Biochemist: The target is subunit IIA of a fructose PTS transporter from Bacillota. What is the site like?

Structural biologist: It combines helices and loops, with exposed hydrophobic side chains among charged ones. The structures and binding outcomes here are all computed, and none has been measured.

Biochemist: The target sequence is MELKDLIKESTIKLQLDAKDKNSVLDEMIKLLVDDNVVTDKNKFKKDILAREELSNTGIGFEIAIPHAKSKAVKEARIAIGITNNGIDYGSIDGQDIKMIFMIAVSEDQSDLHLKALANLSRKLMHDEFRESILNAKTEKEIIDML

The starting design, a 67-residue minibinder, is QVNKKFQKQLNKVLKKMKKLFVTKKYYEEEIEEVEKLFKELLKVAKSEEELKYAENLEYLFEVAVKH

The two are predicted to dock like this:
């Protein structure tokens, strides 16, 4: 499985408009709704927030990885958002996030969900990868890095 | 309110995780060292937020080394 198979240019936003955690989650979900892979915005947001309530998905390195399995997802997709100004996501390390990767899968895709999360987490530990994502000028550049 | 012991231990965890994934080989001894660092992180966690954060980071580490 390659991460680029789960990402489209239409689910990448190089400059997020949101200024806080709730707004950035809405903006990311909108990308997935507009891509027609999320069929019920309110249901998916509820599932994302339920996962977030278990533990904050701000993992350090200025990154958040909100993720959920949901009945509202008909096809697996990753949305990617970048904000160079930073957003207070409530990460315990005290840093704002500048990159957010939202992973959406349907309820019967637990294996794909874990593989996507693992692959992405490993890539995000590389300083060069994070710097390249932050400096990308086009959505295609981000897809090509995956 | 900052828990300095937690932050210091968290930095050790993150540095070792980063080093492990850069090497492309996940030697059992290095995985065990990271797991030990997580145990020390959990010991110095004082708030529910710190505990949840440490547990979530440990989960992500386990997923990343297994998959």
């Amino acid at each position: 499985m390659e991460l680029k198979d789960l990402i489209k240019e239409s689910t990448i936003k190089l400059q997020l408009d949101a200024k806080d955690k709730n707004s950035v989650l809405d903006e990311m979900i909108k990308l997935l709704v507009d891509d027609n892979v999320v069929t019920d915005k309110n249901k998916f947001k509820k599932d994302i927030l339920a996962r977030e309530e278990l533990s904050n998905t701000g993992i350090g390195f200025e990154i958040a990885i909100p993720h959920a399995k949901s009945k509202a997802v008909k096809e697996a997709r990753i949305a990617i958002g970048i904000t160079n100004n930073g957003i207070d996501y409530g990460s315990i390390d005290g840093q704002d996030i500048k990159m957010i990767f939202m992973i959406a899968v349907s309820e019967d895709q637990s294996d794909l969900h874990l593989k996507a999360l693992a692959n992405l987490s490993r890539k995000l530990m590389h300083d060069e990868f994070r710097e390249s994502i932050l400096n990308a000028k086009t959505e295609k550049e981000i897809i090509d890095m995956l | 309110q900052v828990n300095k012991k937690f932050q210091k231990q968290l930095n050790k965890v993150l540095k070792k995780m980063k080093k492990l994934f850069v090497t492309k080989k996940y030697y059992e001894e290095e995985i065990e060292e990271v797991e030990k660092l997580f145990k020390e992180l959990l010991k110095v966690a004082k708030s529910e937020e710190e505990l949840k954060y440490a547990e979530n980071l440990e989960y992500l580490f386990e997923v990343a080394v297994k998959h």

How do they meet?

Structural biologist: The binder's first helix lies against target Phe61, Arg122 and Met125. Its third reaches target Arg51, Ser55, Ile59, Ile92, Leu114 and Ala118.

Biochemist: Is L10A/K52Y an upgrade on this working design?

Structural biologist: No, it's a predicted sideways move, so neither mutation stays. Binder Leu10 only grazes target Asp93, and alanine makes no steady contact. Tyr52 skims target Glu53, Leu54 and Ser55 just as lysine does. Binder Tyr26 also leaves target Arg122, at no apparent net cost.

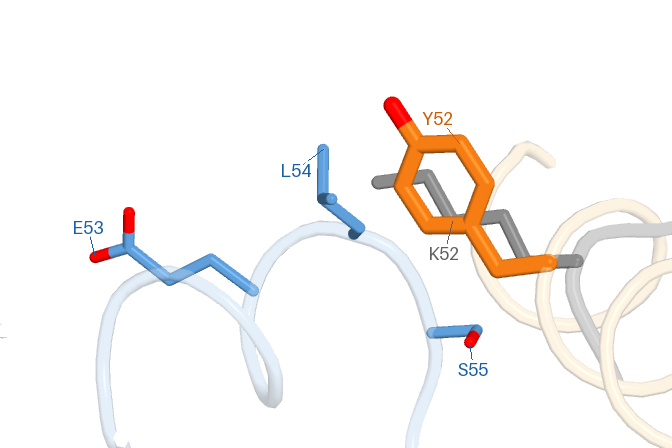
K52Y beside target Glu53, Leu54 and Ser55, with the old side chain gray, the new one orange and target residues blue. In every panel, a dashed line is a polar contact in that particular model; only those that persist from model to model count as bonds in the text.

Biochemist: Does binding rise after L14K/V44A?

Structural biologist: Yes, predicted binding rises, and this becomes the working design. In the first helix, Lys14 keeps leucine's packing against target Phe61 and adds a salt bridge to target Asp93. Lysine suits that spot, offering a hydrocarbon stem and a charged tip. Position 44 makes no steady contact either way, so the bridge is the likelier cause, though it isn't isolated. Binder Val2 and Lys18 also gain packing, while Gln7 loses a hydrogen bond.

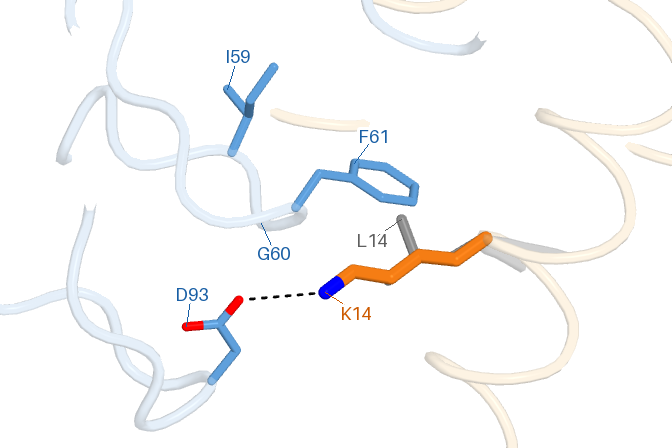
L14K with target Ile59, Gly60, Phe61 and Asp93.

Biochemist: Is binding better after Y26E/N56T, or not?

Structural biologist: Not better; it's predicted to be about unchanged, and we keep the working design. Glu26 loses the loop tyrosine's packing on target Arg122. Binder Asn56 hydrogen-bonds to target Arg51, Ser55 and the Asn56 backbone, whereas threonine rests against target Gly60 and Phe61. The pose shifts, and binder Lys14 trades target Asp93 for Asp127. New contacts may offset the losses.

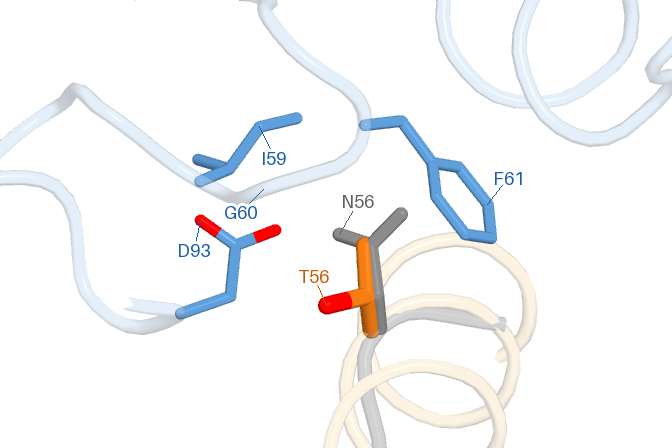
N56T near target Ile59, Gly60, Phe61 and Asp93, with the old binder laid onto the new pose.

Biochemist: Would V2K/L57N be an upgrade?

Structural biologist: No, it's a predicted downgrade, and is dropped. Binder Val2 lies against target Ile92, but lysine finds no steady partner. Leu57 brushes target Ile59, while Asn57 meets target Phe61 in a different pose. Both mutations make hydrophobic residues polar, which may suit this greasy surface poorly.

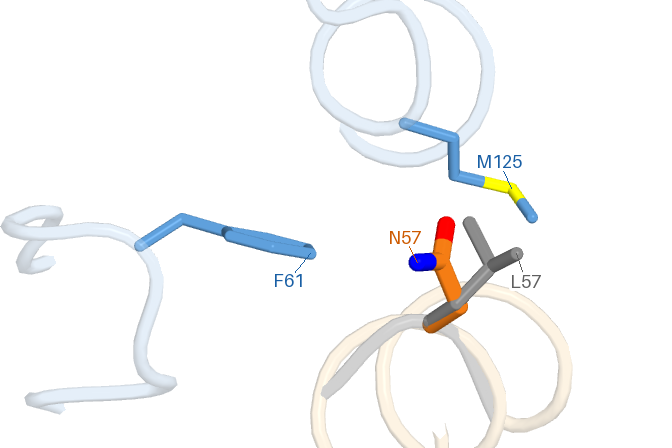
L57N with target Phe61 and Met125, the old binder laid onto the new pose.

Biochemist: Does binding go up with V22I/L60G?

Structural biologist: No, it's predicted to fall sharply, with no reliable pose, so we discard both. In the working design, binder Val22 touches target His126, and Leu60 nestles against target Ile59 and Ile65. Glycine removes that hydrophobic side chain and tends to loosen helices. That seems more damaging than isoleucine's extra carbon, but the two aren't separated.

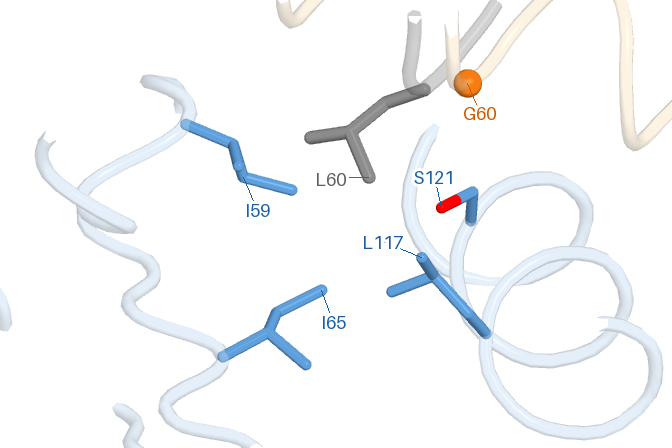
L60G with target Ile59, Ile65, Leu117 and Ser121.

Biochemist: Is binding any better with Y26H/L57F?

Structural biologist: It's predicted to be much worse, and the working design stands. Binder Tyr26 leans on target Arg122, and Leu57 lightly touches target Ile59, but the mutant can't be placed with confidence. Phenylalanine might crowd the interface. Losing the tyrosine alone is a weak explanation, since the mutant carrying Glu26 holds level.

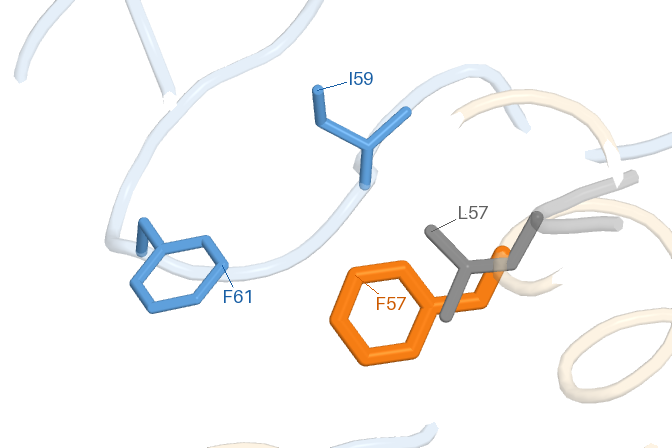
L57F beside target Ile59 and Phe61.

Biochemist: Is Y53S/N56G an upgrade?

Structural biologist: No, it's a large predicted downgrade, without a dependable pose, and isn't kept. In the third helix, Tyr53 hydrogen-bonds to the backbone of target Ile59 and covers target Ile92 and Asp93. Serine is much shorter, and glycine cannot reproduce binder Asn56's side-chain hydrogen bonds. This pair can't tell us which loss matters.

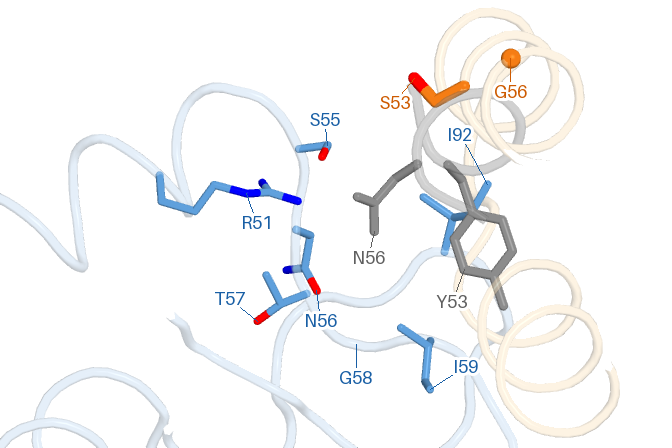
Y53S/N56G laid onto the earlier design's pose, with target Arg51, Ser55, Ile59 and Ile92.

Biochemist: Does F6M/Y53E raise binding?

Structural biologist: No, predicted binding falls steeply and the placement becomes uncertain, so both are dropped. Binder Phe6 only just reaches target Ile92. Glutamate would put a negative charge where Tyr53 meets target Ile92 and Asp93. Repulsion from that aspartate is plausible, though the methionine could contribute.

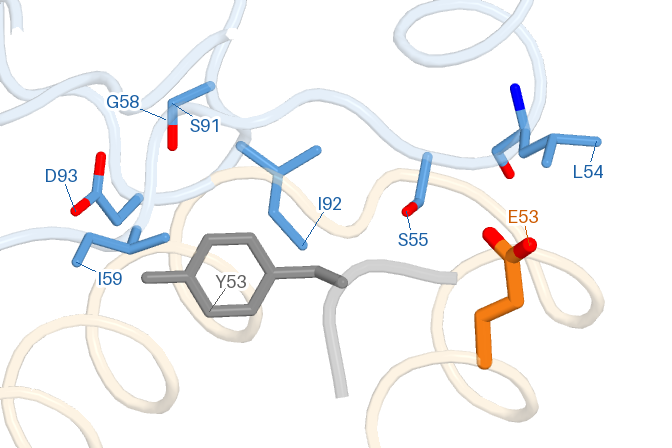
Y53E laid onto the earlier design's pose, near target Ile59, Ile92 and Asp93.

Biochemist: Is binding better after K14R/A64Q?

Structural biologist: No, it's predicted to be far worse, with no convincing pose, and we leave both behind. Arginine retains the charge that Lys14 offers target Asp93, but has a broader tip. Binder Ala64 hydrogen-bonds through its backbone to target Arg122, a close approach that may leave little room for glutamine. Either could be responsible.

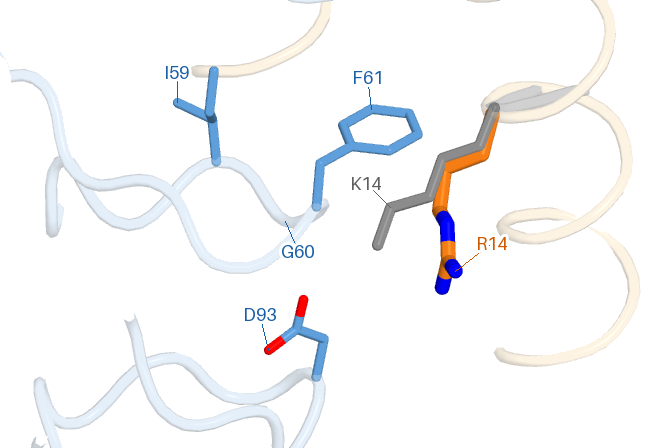
K14R laid onto the earlier design's pose, with target Ile59, Phe61 and Asp93.

Biochemist: Is K4P/Y53S an upgrade on the working design?

Structural biologist: Yes, it's a large predicted upgrade, and becomes the working design. Position 4 has no steady target contact as lysine or proline. Ser53 gives up tyrosine's hydrogen bond and its contact with target Asp93, but still touches target Ile92. Binder Gln7 regains its hydrogen bond to that isoleucine's backbone and meets Asp93, while binder Leu10 settles against Ile92 and binder Val2 and Glu50 leave it.

Perhaps the smaller residue lets the target loop sit closer, or proline reshapes the start of the first helix. Neither can take sole credit. Serine is evidently tolerated here, which casts suspicion on the glycine in Y53S/N56G.

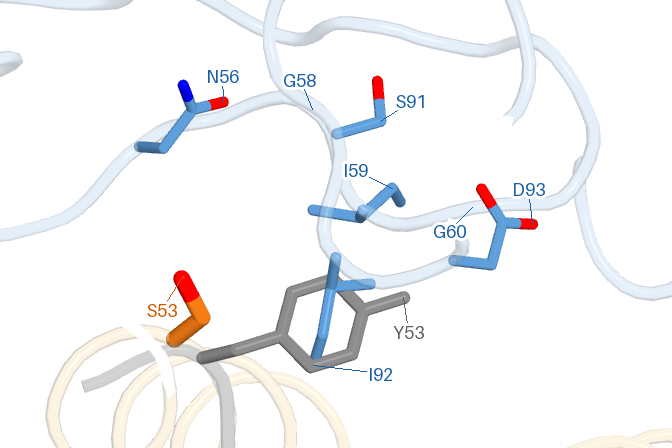
Y53S with target Ile59, Ile92 and Asp93.

Biochemist: Does binding rise with F6M/V63W?

Structural biologist: No, the prediction is a steep fall with no trustworthy pose, so neither stays. Binder Phe6 now rests on target Ile92, and Val63 fits against target Leu114 and Ala118. Tryptophan may be too large for that helix surface. Methionine also replaces a rigid ring with a flexible chain, and both mutants carrying it fare badly.

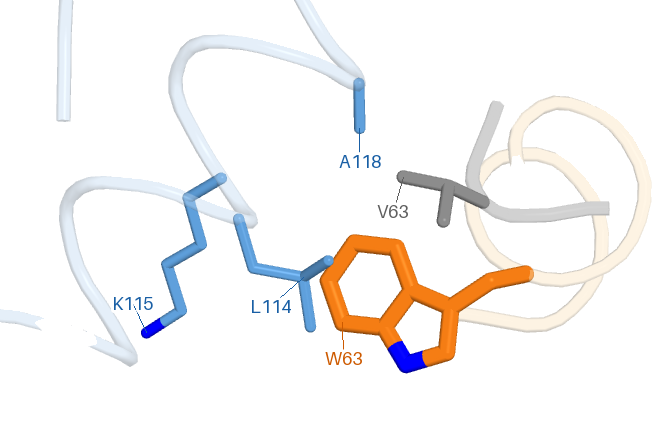
V63W laid onto the earlier design's pose, with target Leu114, Lys115 and Ala118.

Biochemist: Is binding better after L57M/V63A, or not?

Structural biologist: Not better; it's predicted to be much worse, and is set aside. Binder Leu57 packs against target Ile92, whereas methionine merely skims target Ile59, Phe61 and Ile92. Ala63 likewise only grazes target Leu114 and Ala118, where valine sits firmly. Both positions stay hydrophobic, which suggests that shape and reach matter too.

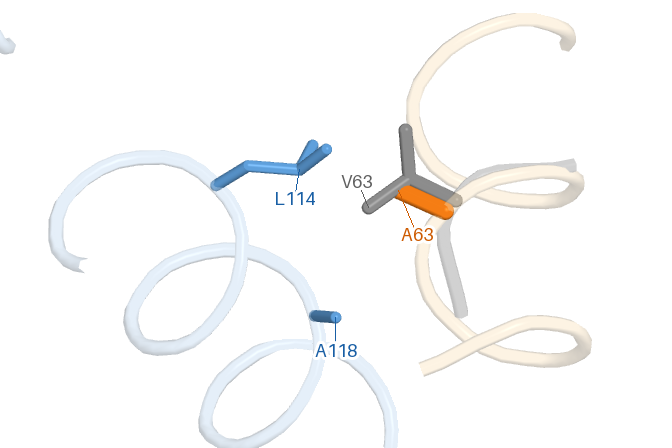
V63A facing target Leu114 and Ala118.

Biochemist: Would K14M/M17Y be an upgrade?

Structural biologist: No, it's a large predicted downgrade, so the working design holds. Met14 still lies against target Phe61 but cannot form the salt bridge to target Asp93. Tyr17 touches target Met125, as methionine does. The lost bridge fits the earlier gain with L14K/V44A, although tyrosine's bulk may also cost something.

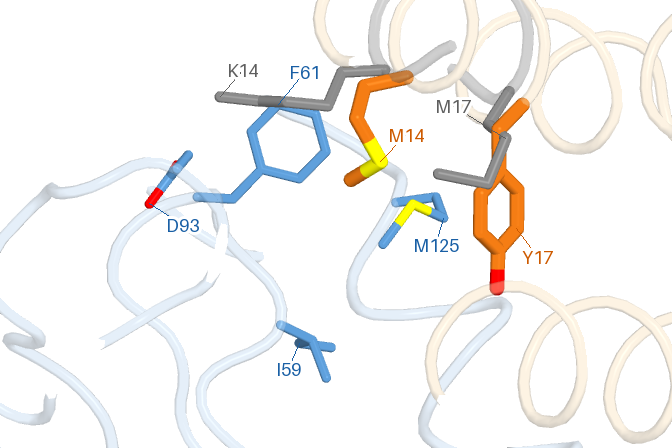
K14M/M17Y with target Ile59, Phe61, Asp93 and Met125.

Biochemist: Does K52H/N56Q lift binding?

Structural biologist: No, predicted binding drops sharply, leaving no reliable pose, and we drop both. Binder Lys52 sits at the fringe, by target Glu53, Leu54 and Ser55. Binder Asn56 hydrogen-bonds to target Arg51 and Ser55, and glutamine's extra carbon could push the same amide out of position. The histidine's share is unknown.

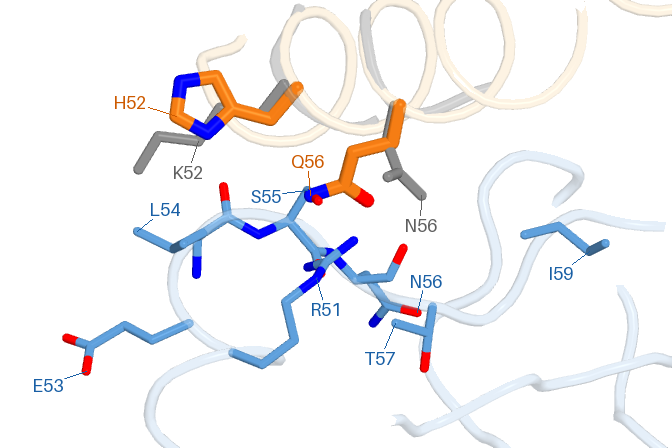
N56Q/K52H laid onto the earlier design's pose, with target Arg51, Glu53, Leu54 and Ser55.

Biochemist: Is binding better with F6P/Y59F?

Structural biologist: No, it's predicted to be far worse, with the pose in doubt, so neither is adopted. Proline removes binder Phe6's ring from target Ile92 and could distort the first helix. Binder Tyr59 only brushes target Leu114, so its contacts say little about the cost of losing its hydroxyl.

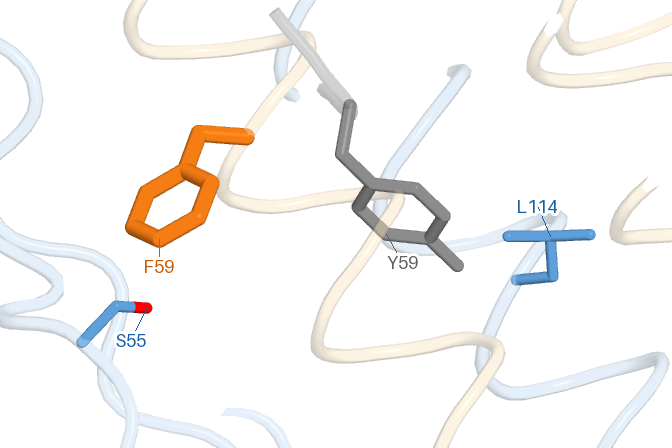
Y59F near target Ser55 and Leu114.

Biochemist: Is F6A/N56S an upgrade?

Structural biologist: No, it's a large predicted downgrade, with no dependable placement, and isn't kept. Alanine offers target Ile92 much less surface than binder Phe6 does. Serine can hydrogen-bond, but may be too short to span target Arg51 and Ser55 as asparagine does.

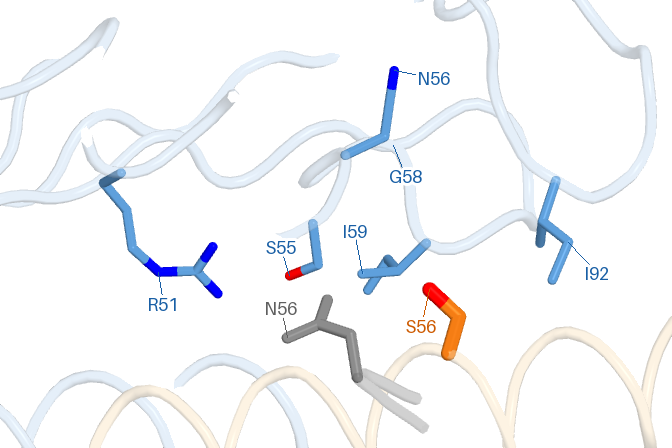
N56S with target Arg51, Ser55, Ile59 and Ile92.

Biochemist: Which design is best overall?

Structural biologist: The one carrying K4P/L14K/V44A/Y53S, whose modelled interface is confident and whose predicted binding is far better than the start's. Its sequence is QVNPKFQKQLNKVKKKMKKLFVTKKYYEEEIEEVEKLFKELLKAAKSEEELKSAENLEYLFEVAVKH

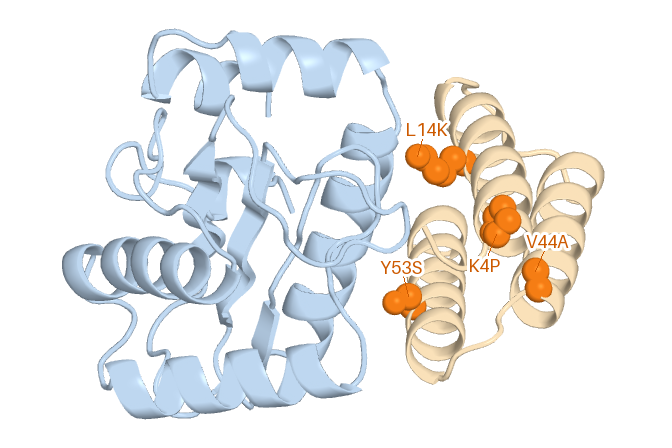
The final complex, target pale blue and binder pale orange, with side chains that differ from the start as orange spheres.

Biochemist: So what does this target want from a binder?

Structural biologist: The predictions favor close hydrophobic packing with well-placed polar partners. Binder Phe6, Leu10 and Leu57 surround target Ile92, alongside a small Ser53, while Gln7 bonds to its backbone. Binder Leu60 covers target Ile59 and Ile65, and a mid-sized Val63 fits target Leu114 and Ala118. Binder Met17 and Phe21 lie against target Met125.

They also favor lysines at binder positions 14 and 18, which pack against target Phe61 and pair with target Asp93 and Asp127, respectively. Asparagine at binder 56 suits target Arg51 and Ser55; only the threonine mutant holds level without it, in a shifted pose.

Since the mutations come in pairs, the warnings are inferences. In the binder, avoid glycine at 56 or 60, a negative charge at 53, an uncharged residue at 14, losing the ring at 6, extra bulk at 64, and anything much larger or smaller than valine at 63.